# Side-chain changes in a nanobody against a Cytophagales plasmid stabilization protein

The target was a plasmid stabilization system protein from Cytophagales, or possibly one domain of it.

Target sequence: MNLIWEPDAKEDVRLIYAQLYDHSPALADDWSDELEKKVTTLLNFPEMGRLVPELQIRFIREVFVRRFRLVYQYQDNVVRVLAIRPMGRPLGKI

Starting nanobody (VHH) sequence: EVQLVESGGGVVQPGRSLRLSCAASGFMLFSFDMSWVRQAPGKGLEWIGDIYSDGSTEYNPSLKSLVTISRDDSTNTLYLQMNSLRAEDTAIYYCAKRYYVNPSLFDLWGKGTLVTVSS

In silico complex, binder last:
Amino acid sequence: MNLIWEPDAKEDVRLIYAQLYDHSPALADDWSDELEKKVTTLLNFPEMGRLVPELQIRFIREVFVRRFRLVYQYQDNVVRVLAIRPMGRPLGKI
Amino acid sequence: EVQLVESGGGVVQPGRSLRLSCAASGFMLFSFDMSWVRQAPGKGLEWIGDIYSDGSTEYNPSLKSLVTISRDDSTNTLYLQMNSLRAEDTAIYYCAKRYYVNPSLFDLWGKGTLVTVSS
């Protein structure tokens, strides 16, 4: 199983951590821990995420890390993390 | 559990190369600045180099030609490549996470891995 982080997804992680840290260092660190654990689980069970309802593409999926959507593609034994987006608003350009 | 675990140490002959690993749990390496540091027997800590969140590196000038730091974001693992090893490179090698709000401090250390350079 191969994991690829798109550069924009890495930047999403950095920005979310900074935003959470400004609110609460403990919240940011808890989120960071949950993110790492979720990614580890995802590599073992790559189809665990539901198909993204606003996209017509059948292999784009999401899992949740607290109030954030981890948007990924699973195809050909590769998990590709595309974006991390807040819940409760449109996904935007992927 | 938030931790760093170094590996790849051992006994190695002078002139050989060695790659050390540092596996991270509980955070994504690409979100933080990381360092390699070593401690030779009877000496203080010596800074080897840094890798920043953006992937850029900075090295101790006395070691720059001998070491390379890299990061594999797919395995959440940090590496230290050491070349042309000498007896004076015998040390315990640590990876360390820099504190997010004050990068002059470290907030997490690995247990270390021993490298012994001996004939």

Residues are numbered sequentially along each chain, not by an antibody scheme. Nothing was tested at the bench: all structures and effects on binding were computed predictions.

The site lay mostly on the target's helices, with a strand contributing L3 and W5. In the binder's first loop, CDR1, M28 rested against target W5, L35 and E36, F30 against target W5, K10 and V13, and F32 against target Y17. From CDR3, Y100 met target Y17 and Y21, and V101 also touched Y21. Binder G26 and S53 added backbone hydrogen bonds. In the framework, D73 formed a salt bridge with target K10, S74 touched target L3, and R71 sat near the like charges of target K10 and R14.

Each mutant was made from, and compared with, the best design so far, called the baseline.

## 1. Y100->L

The change Y100->L in CDR3 was predicted to be very harmful. The tyrosine had lain against target Y17 and Y21, and with leucine the binder could not be placed reliably. Leucine is hydrophobic but lacks a broad, flat ring, which may be what those two target tyrosines favored. The starting design remained the baseline.

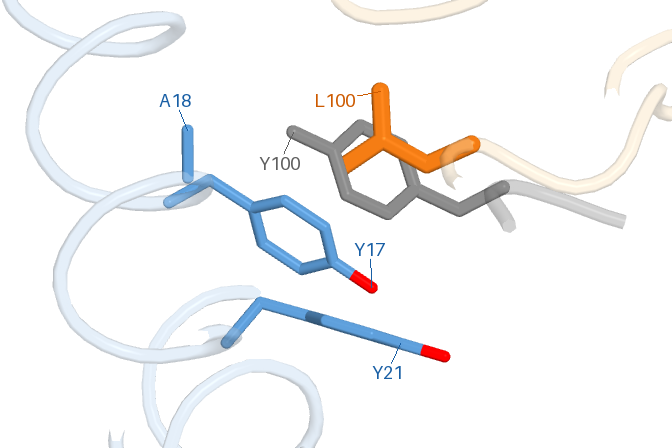
Y100->L is shown with the old side chain in gray, the new one in orange, and target Y17, A18 and Y21 in blue. Dashes in these pictures mark polar contacts in a single prediction; the text follows the consensus of the predictions, so the two can differ.

## 2. Y100->I

Y100->I was far inferior by the score and was dropped. No trustworthy complex emerged, so there were no new contacts to compare with the old ones at target Y17 and Y21. Isoleucine branches closer to the backbone than leucine, and the failure of both shapes suggested that hydrophobicity alone was insufficient here.

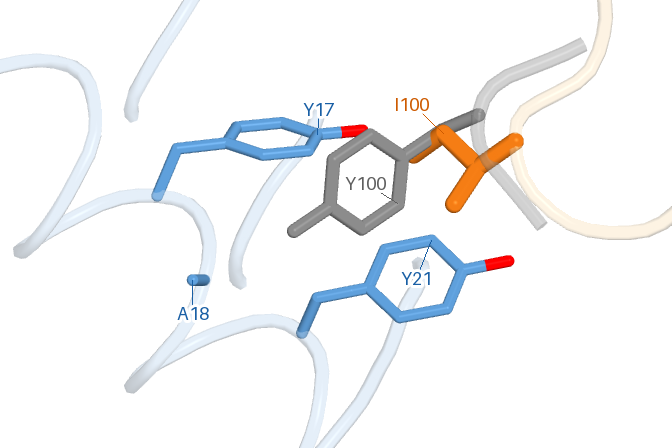
Y100->I is overlaid on the baseline pose beside target Y17, A18 and Y21.

## 3. S53->G

In CDR2, S53->G was predicted to be harmless, though it brought no gain. Serine had hydrogen bonded to target R14 through its backbone, and glycine did the same. A main-chain bond can survive the removal of a side chain, which probably explained the tie. The baseline kept S53.

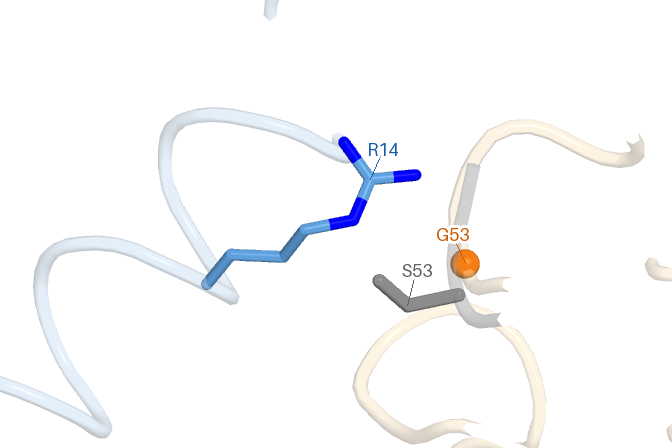
S53->G is shown next to target R14.

## 4. Y99->F

Removing a hydroxyl from CDR3 with Y99->F gave a mutant that was far inferior by the score. Binder Y99 had only grazed target Y21, yet the phenylalanine version had no dependable placement on the target. So slight a contact did not explain so large a loss. The tyrosine stayed.

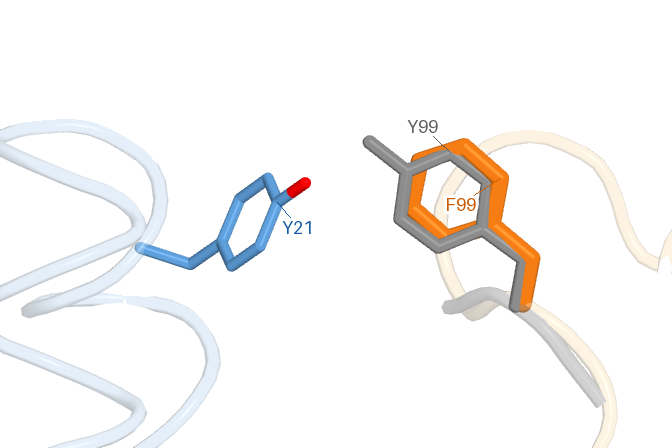
Y99->F is laid onto the baseline pose near target Y21.

## 5. M28->R

M28->R in CDR1 was predicted to be severely harmful and was discarded. Methionine had nestled against target W5, L35 and E36, whereas arginine left the arrangement of the complex uncertain. Although target E36 offered an opposite charge, W5 and L35 made the patch largely nonpolar. Stripping water from a charged group to fit it there would probably have cost more than a salt bridge could repay.

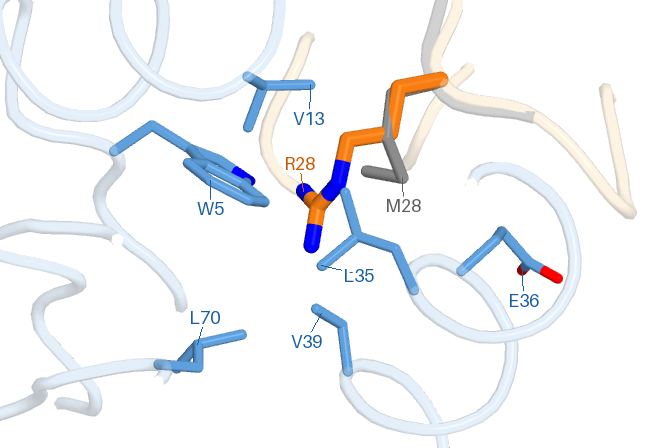
M28->R is superimposed on the baseline pose among target W5, V13, L35, E36, V39 and L70.

## 6. V101->W

By the score, V101->W was greatly inferior to the baseline. The small CDR3 valine had leaned on target Y21, and no convincing binding geometry was found with tryptophan. The much larger side chain may have lacked room against the helix, although an uncertain structure could not establish a clash. Valine was retained.

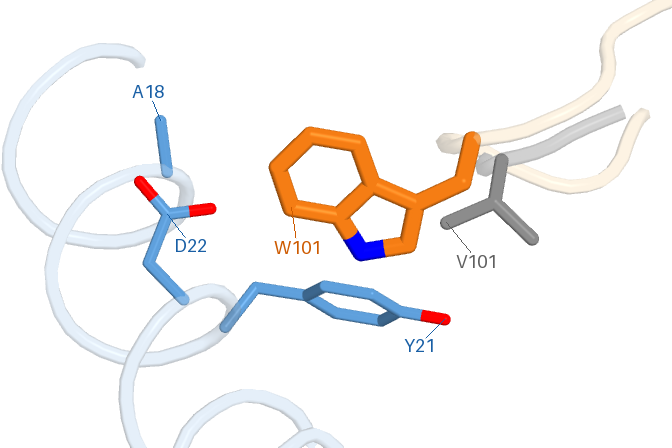
V101->W is placed on the baseline pose with target A18, Y21 and D22.

## 7. F30->V

The CDR1 change F30->V was predicted to be very harmful, and the baseline stood. Phenylalanine had bridged target W5 on the strand and K10 and V13 on a helix, while its backbone hydrogen bonded to target R14. The valine mutant could not be positioned with confidence. Its short side chain was probably unable to span the same surface.

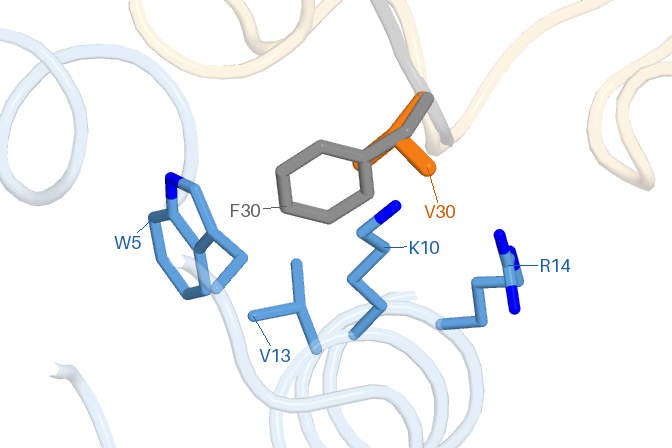
F30->V is overlaid on the baseline pose with target W5, K10, V13 and R14.

## 8. M28->F

M28->F was predicted to be helpful, and this mutant became the baseline. Phenylalanine preserved the methionine's contacts with target W5, L35 and E36 and also reached target V39. A rigid, nonpolar ring plausibly filled the space between strand and helix more completely. Taken with the arginine result, this suggested that added bulk was useful here when it was hydrophobic.

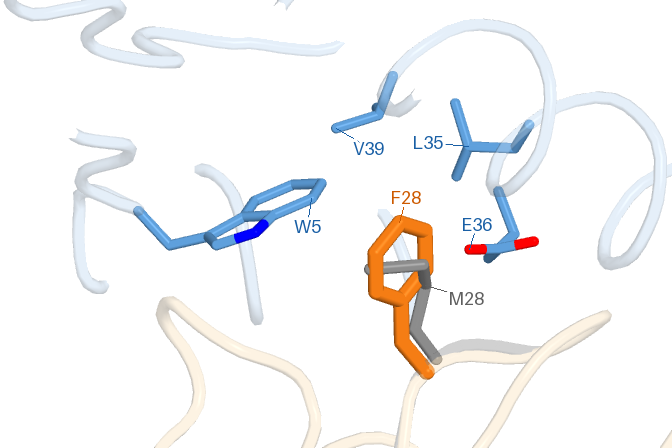
M28->F is shown among target W5, L35, E36 and V39.

## 9. Y100->L

Repeated on the baseline carrying F28, Y100->L was again far inferior by the score and was not kept. This time the complex could be interpreted, and leucine touched target Y17 and Y21 just as tyrosine had. The contact partners alone therefore did not explain the loss. Leucine may have covered the same two rings less fully than an aromatic side chain did.

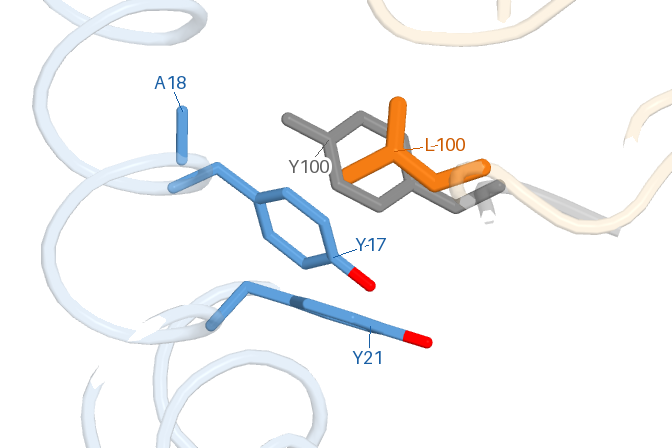
Y100->L is drawn beside target Y17, A18 and Y21.

## 10. S31->V

With S31->V in CDR1, the design was superior by the score, and V31 joined F28 in the baseline. Serine had only brushed target V13 and R14, whereas valine settled against target Y17. Its branched, nonpolar side chain probably extended the packing around that ring, which binder F32 and Y100 already touched. Elsewhere, binder S53 gained a hydrogen bond to target R14.

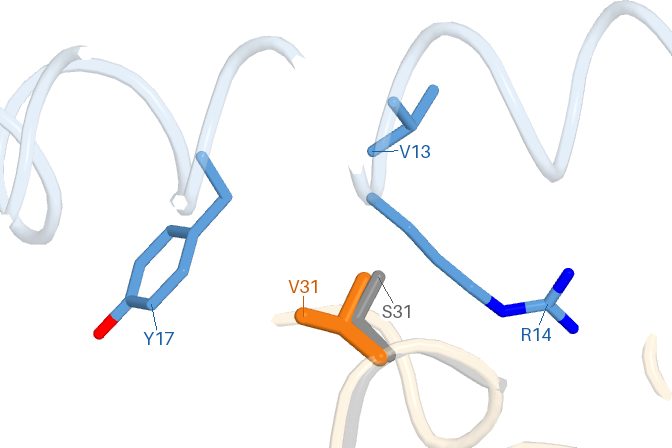
S31->V is shown with target V13, R14 and Y17.

## 11. G26->K

G26->K at the start of CDR1 was predicted to be neutral, so glycine stayed. Lysine preserved the backbone hydrogen bonds to target D33 and E36 and added packing and a salt bridge with D33. However, it also came near the positive target K37, and binder R71 approached target K10. Binder S74 traded its packing against target L3 for a hydrogen bond to that residue's backbone. Attraction and repulsion may have roughly cancelled, which is why a new salt bridge should be judged together with its neighbors.

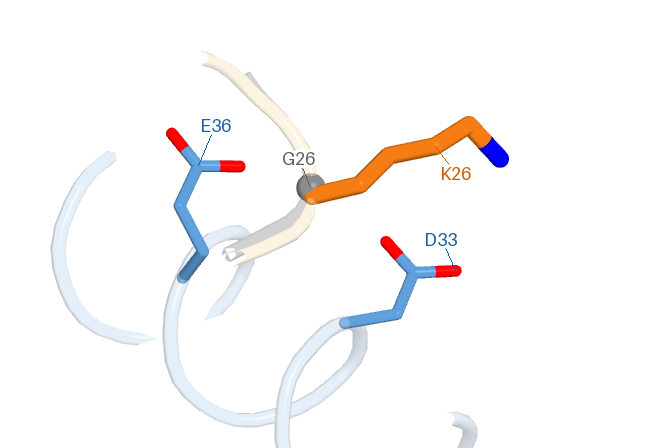
G26->K appears alongside target D33 and E36.

## 12. F32->Y

Adding a hydroxyl to CDR1 with F32->Y was predicted to be harmful. The ring still lay against target Y17 and now hydrogen bonded to it as well. Elsewhere, binder F28 lost touch with target V39, and binder S74 switched from packing against target L3 to bonding with its backbone. Accommodating the hydroxyl may have shifted the loop at the expense of nonpolar packing. The baseline kept F32.

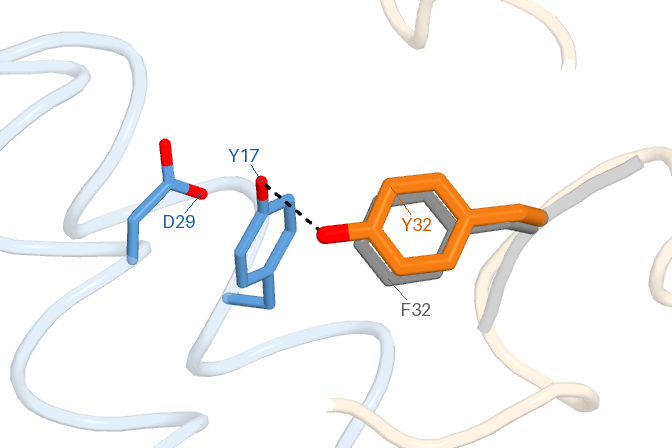
F32->Y is shown with target Y17 and D29.

## 13. Y100->W

Y100->W came out about level with the baseline by the score and was not adopted. Tryptophan maintained the contacts with target Y17 and Y21 and also reached target A18. Its tolerance, set against the leucine and isoleucine results, supported a preference for an aromatic ring. The tyrosine hydroxyl itself appeared dispensable.

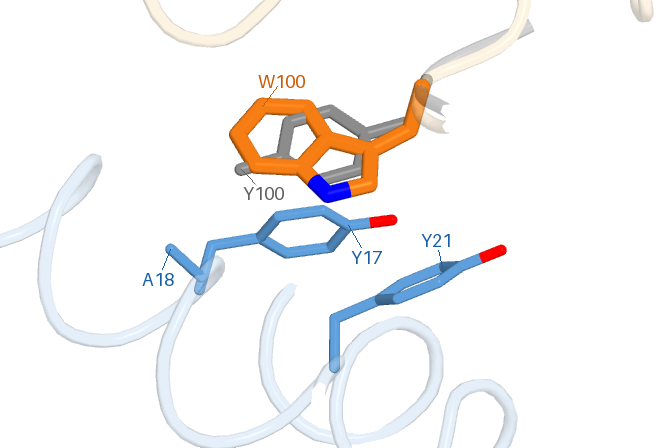
Y100->W is drawn against target Y17, A18 and Y21.

## 14. V31->T

The change V31->T was predicted to be harmless but no improvement, leaving valine in place. Threonine has nearly the same branched shape and likewise rested on target Y17, so shape seemed to matter more than a strictly nonpolar surface. Binder S53 lost its recently gained hydrogen bond to target R14, and binder S74 exchanged packing against target L3 for a bond to its backbone, with no evident net cost.

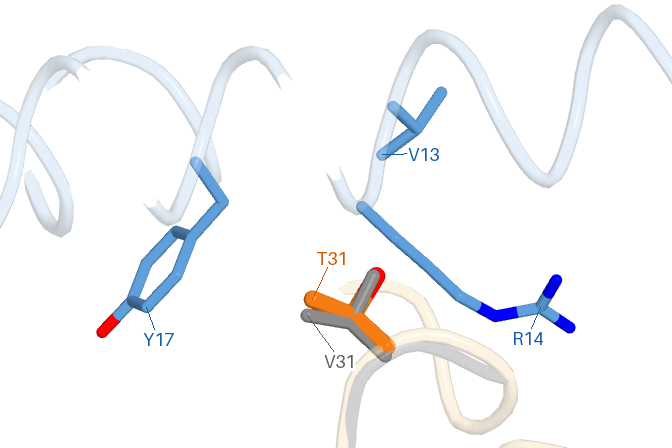
V31->T is shown near target V13, R14 and Y17.

## 15. Y100->L

On the baseline carrying both F28 and V31, Y100->L was inferior by the score, and tyrosine was retained. Leucine touched target A18 as well as Y17 and Y21, but the extra partner did not compensate for the replacement. The penalty was smaller than before, perhaps because better CDR1 packing made the modelled complex less dependent on this position.

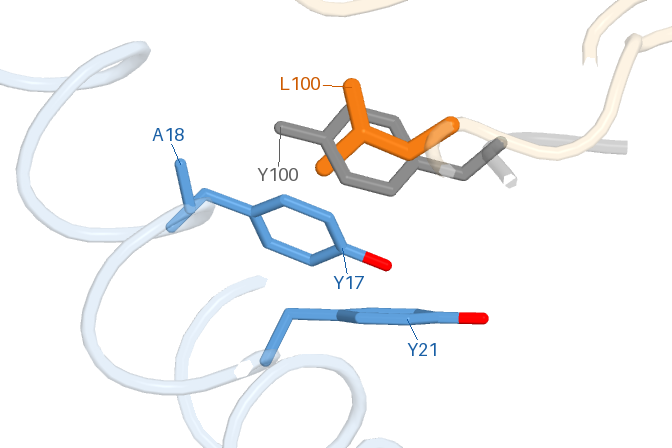
Y100->L appears with target Y17, A18 and Y21.

## 16. Y52->K

In CDR2, Y52->K was predicted to be helpful and was carried into the baseline. Neither tyrosine nor lysine made a persistent contact with the target. Elsewhere, binder S53 lost a hydrogen bond to target R14, and binder R71 came close to the like charge of target K10. Neither shift looked favorable, so the contacts left this gain unexplained.

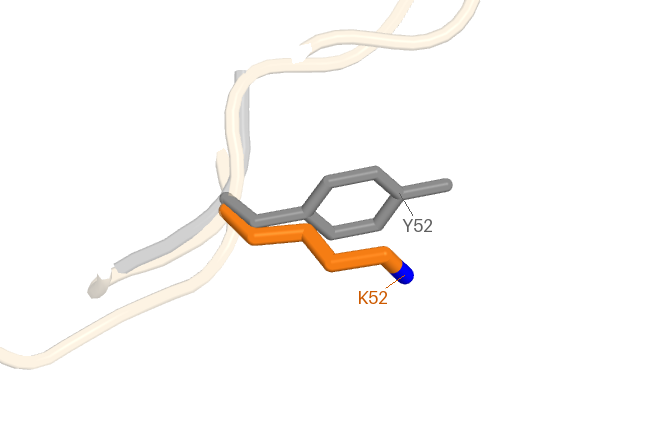
Y52->K is shown with no target residue near enough to be drawn.

## 17. Y99->W

Y99->W in CDR3 made essentially no difference by the score, and the baseline kept tyrosine. Like the old side chain, tryptophan only skimmed target Y21. Both carry a polar group that phenylalanine lacks, which might have mattered to the loop, but the contacts offered no evidence for that explanation.

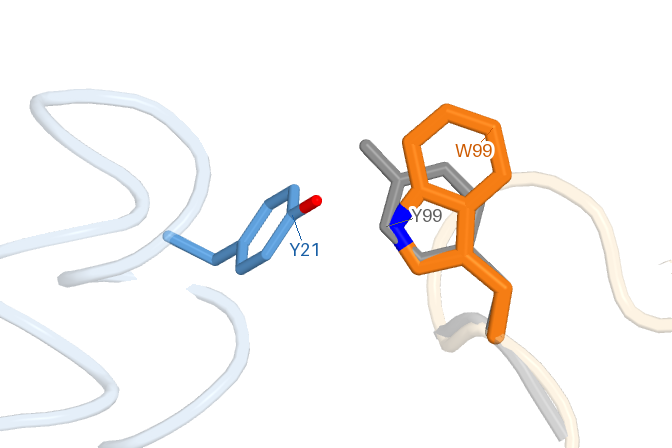
Y99->W is drawn beside target Y21.

## The final design and what the target favored

The best design combined M28->F/S31->V/Y52->K. It was far superior to the start by the score, and its interface was predicted with confidence.

Final sequence: EVQLVESGGGVVQPGRSLRLSCAASGFFLFVFDMSWVRQAPGKGLEWIGDIKSDGSTEYNPSLKSLVTISRDDSTNTLYLQMNSLRAEDTAIYYCAKRYYVNPSLFDLWGKGTLVTVSS

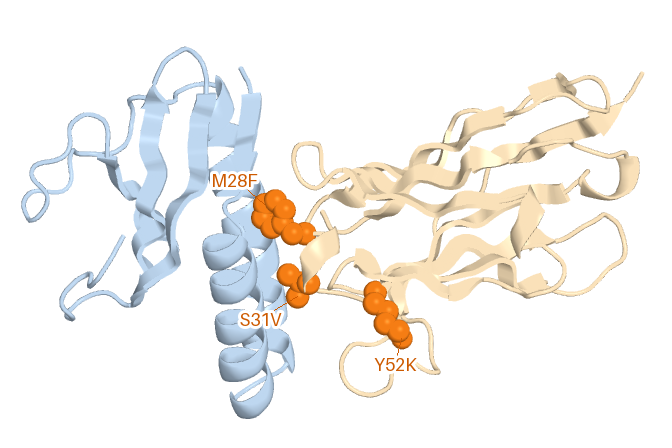
The whole final complex is shown with the target in pale blue, the binder in pale orange, and the side chains that differ from the start as orange spheres.

The predictions favored a binder that brought aromatic rings to two patches. At the first, binder F28 fitted against target W5, L35, E36 and V39, and binder F30 against target W5, K10 and V13. At the second, target Y17 and Y21 were best served by tyrosine or tryptophan at binder position 100, supported by valine or threonine at 31, phenylalanine at 32 and a compact valine at 101.

Around these patches, binder positions 26 and 53 supplied backbone hydrogen bonds and tolerated the alternatives tried, while the salt bridge from binder D73 to target K10 remained untested. Lysine at binder position 52 and tyrosine or tryptophan at 99 were favored for reasons the contacts did not reveal.

In the binder, the predictions argued against arginine at 28, a short side chain at 30, a hydroxyl at 32, phenylalanine at 99, aliphatic replacements at 100 and a bulky ring at 101. Overall, well-fitted nonpolar packing did more for predicted binding than an added salt bridge or hydrogen bond.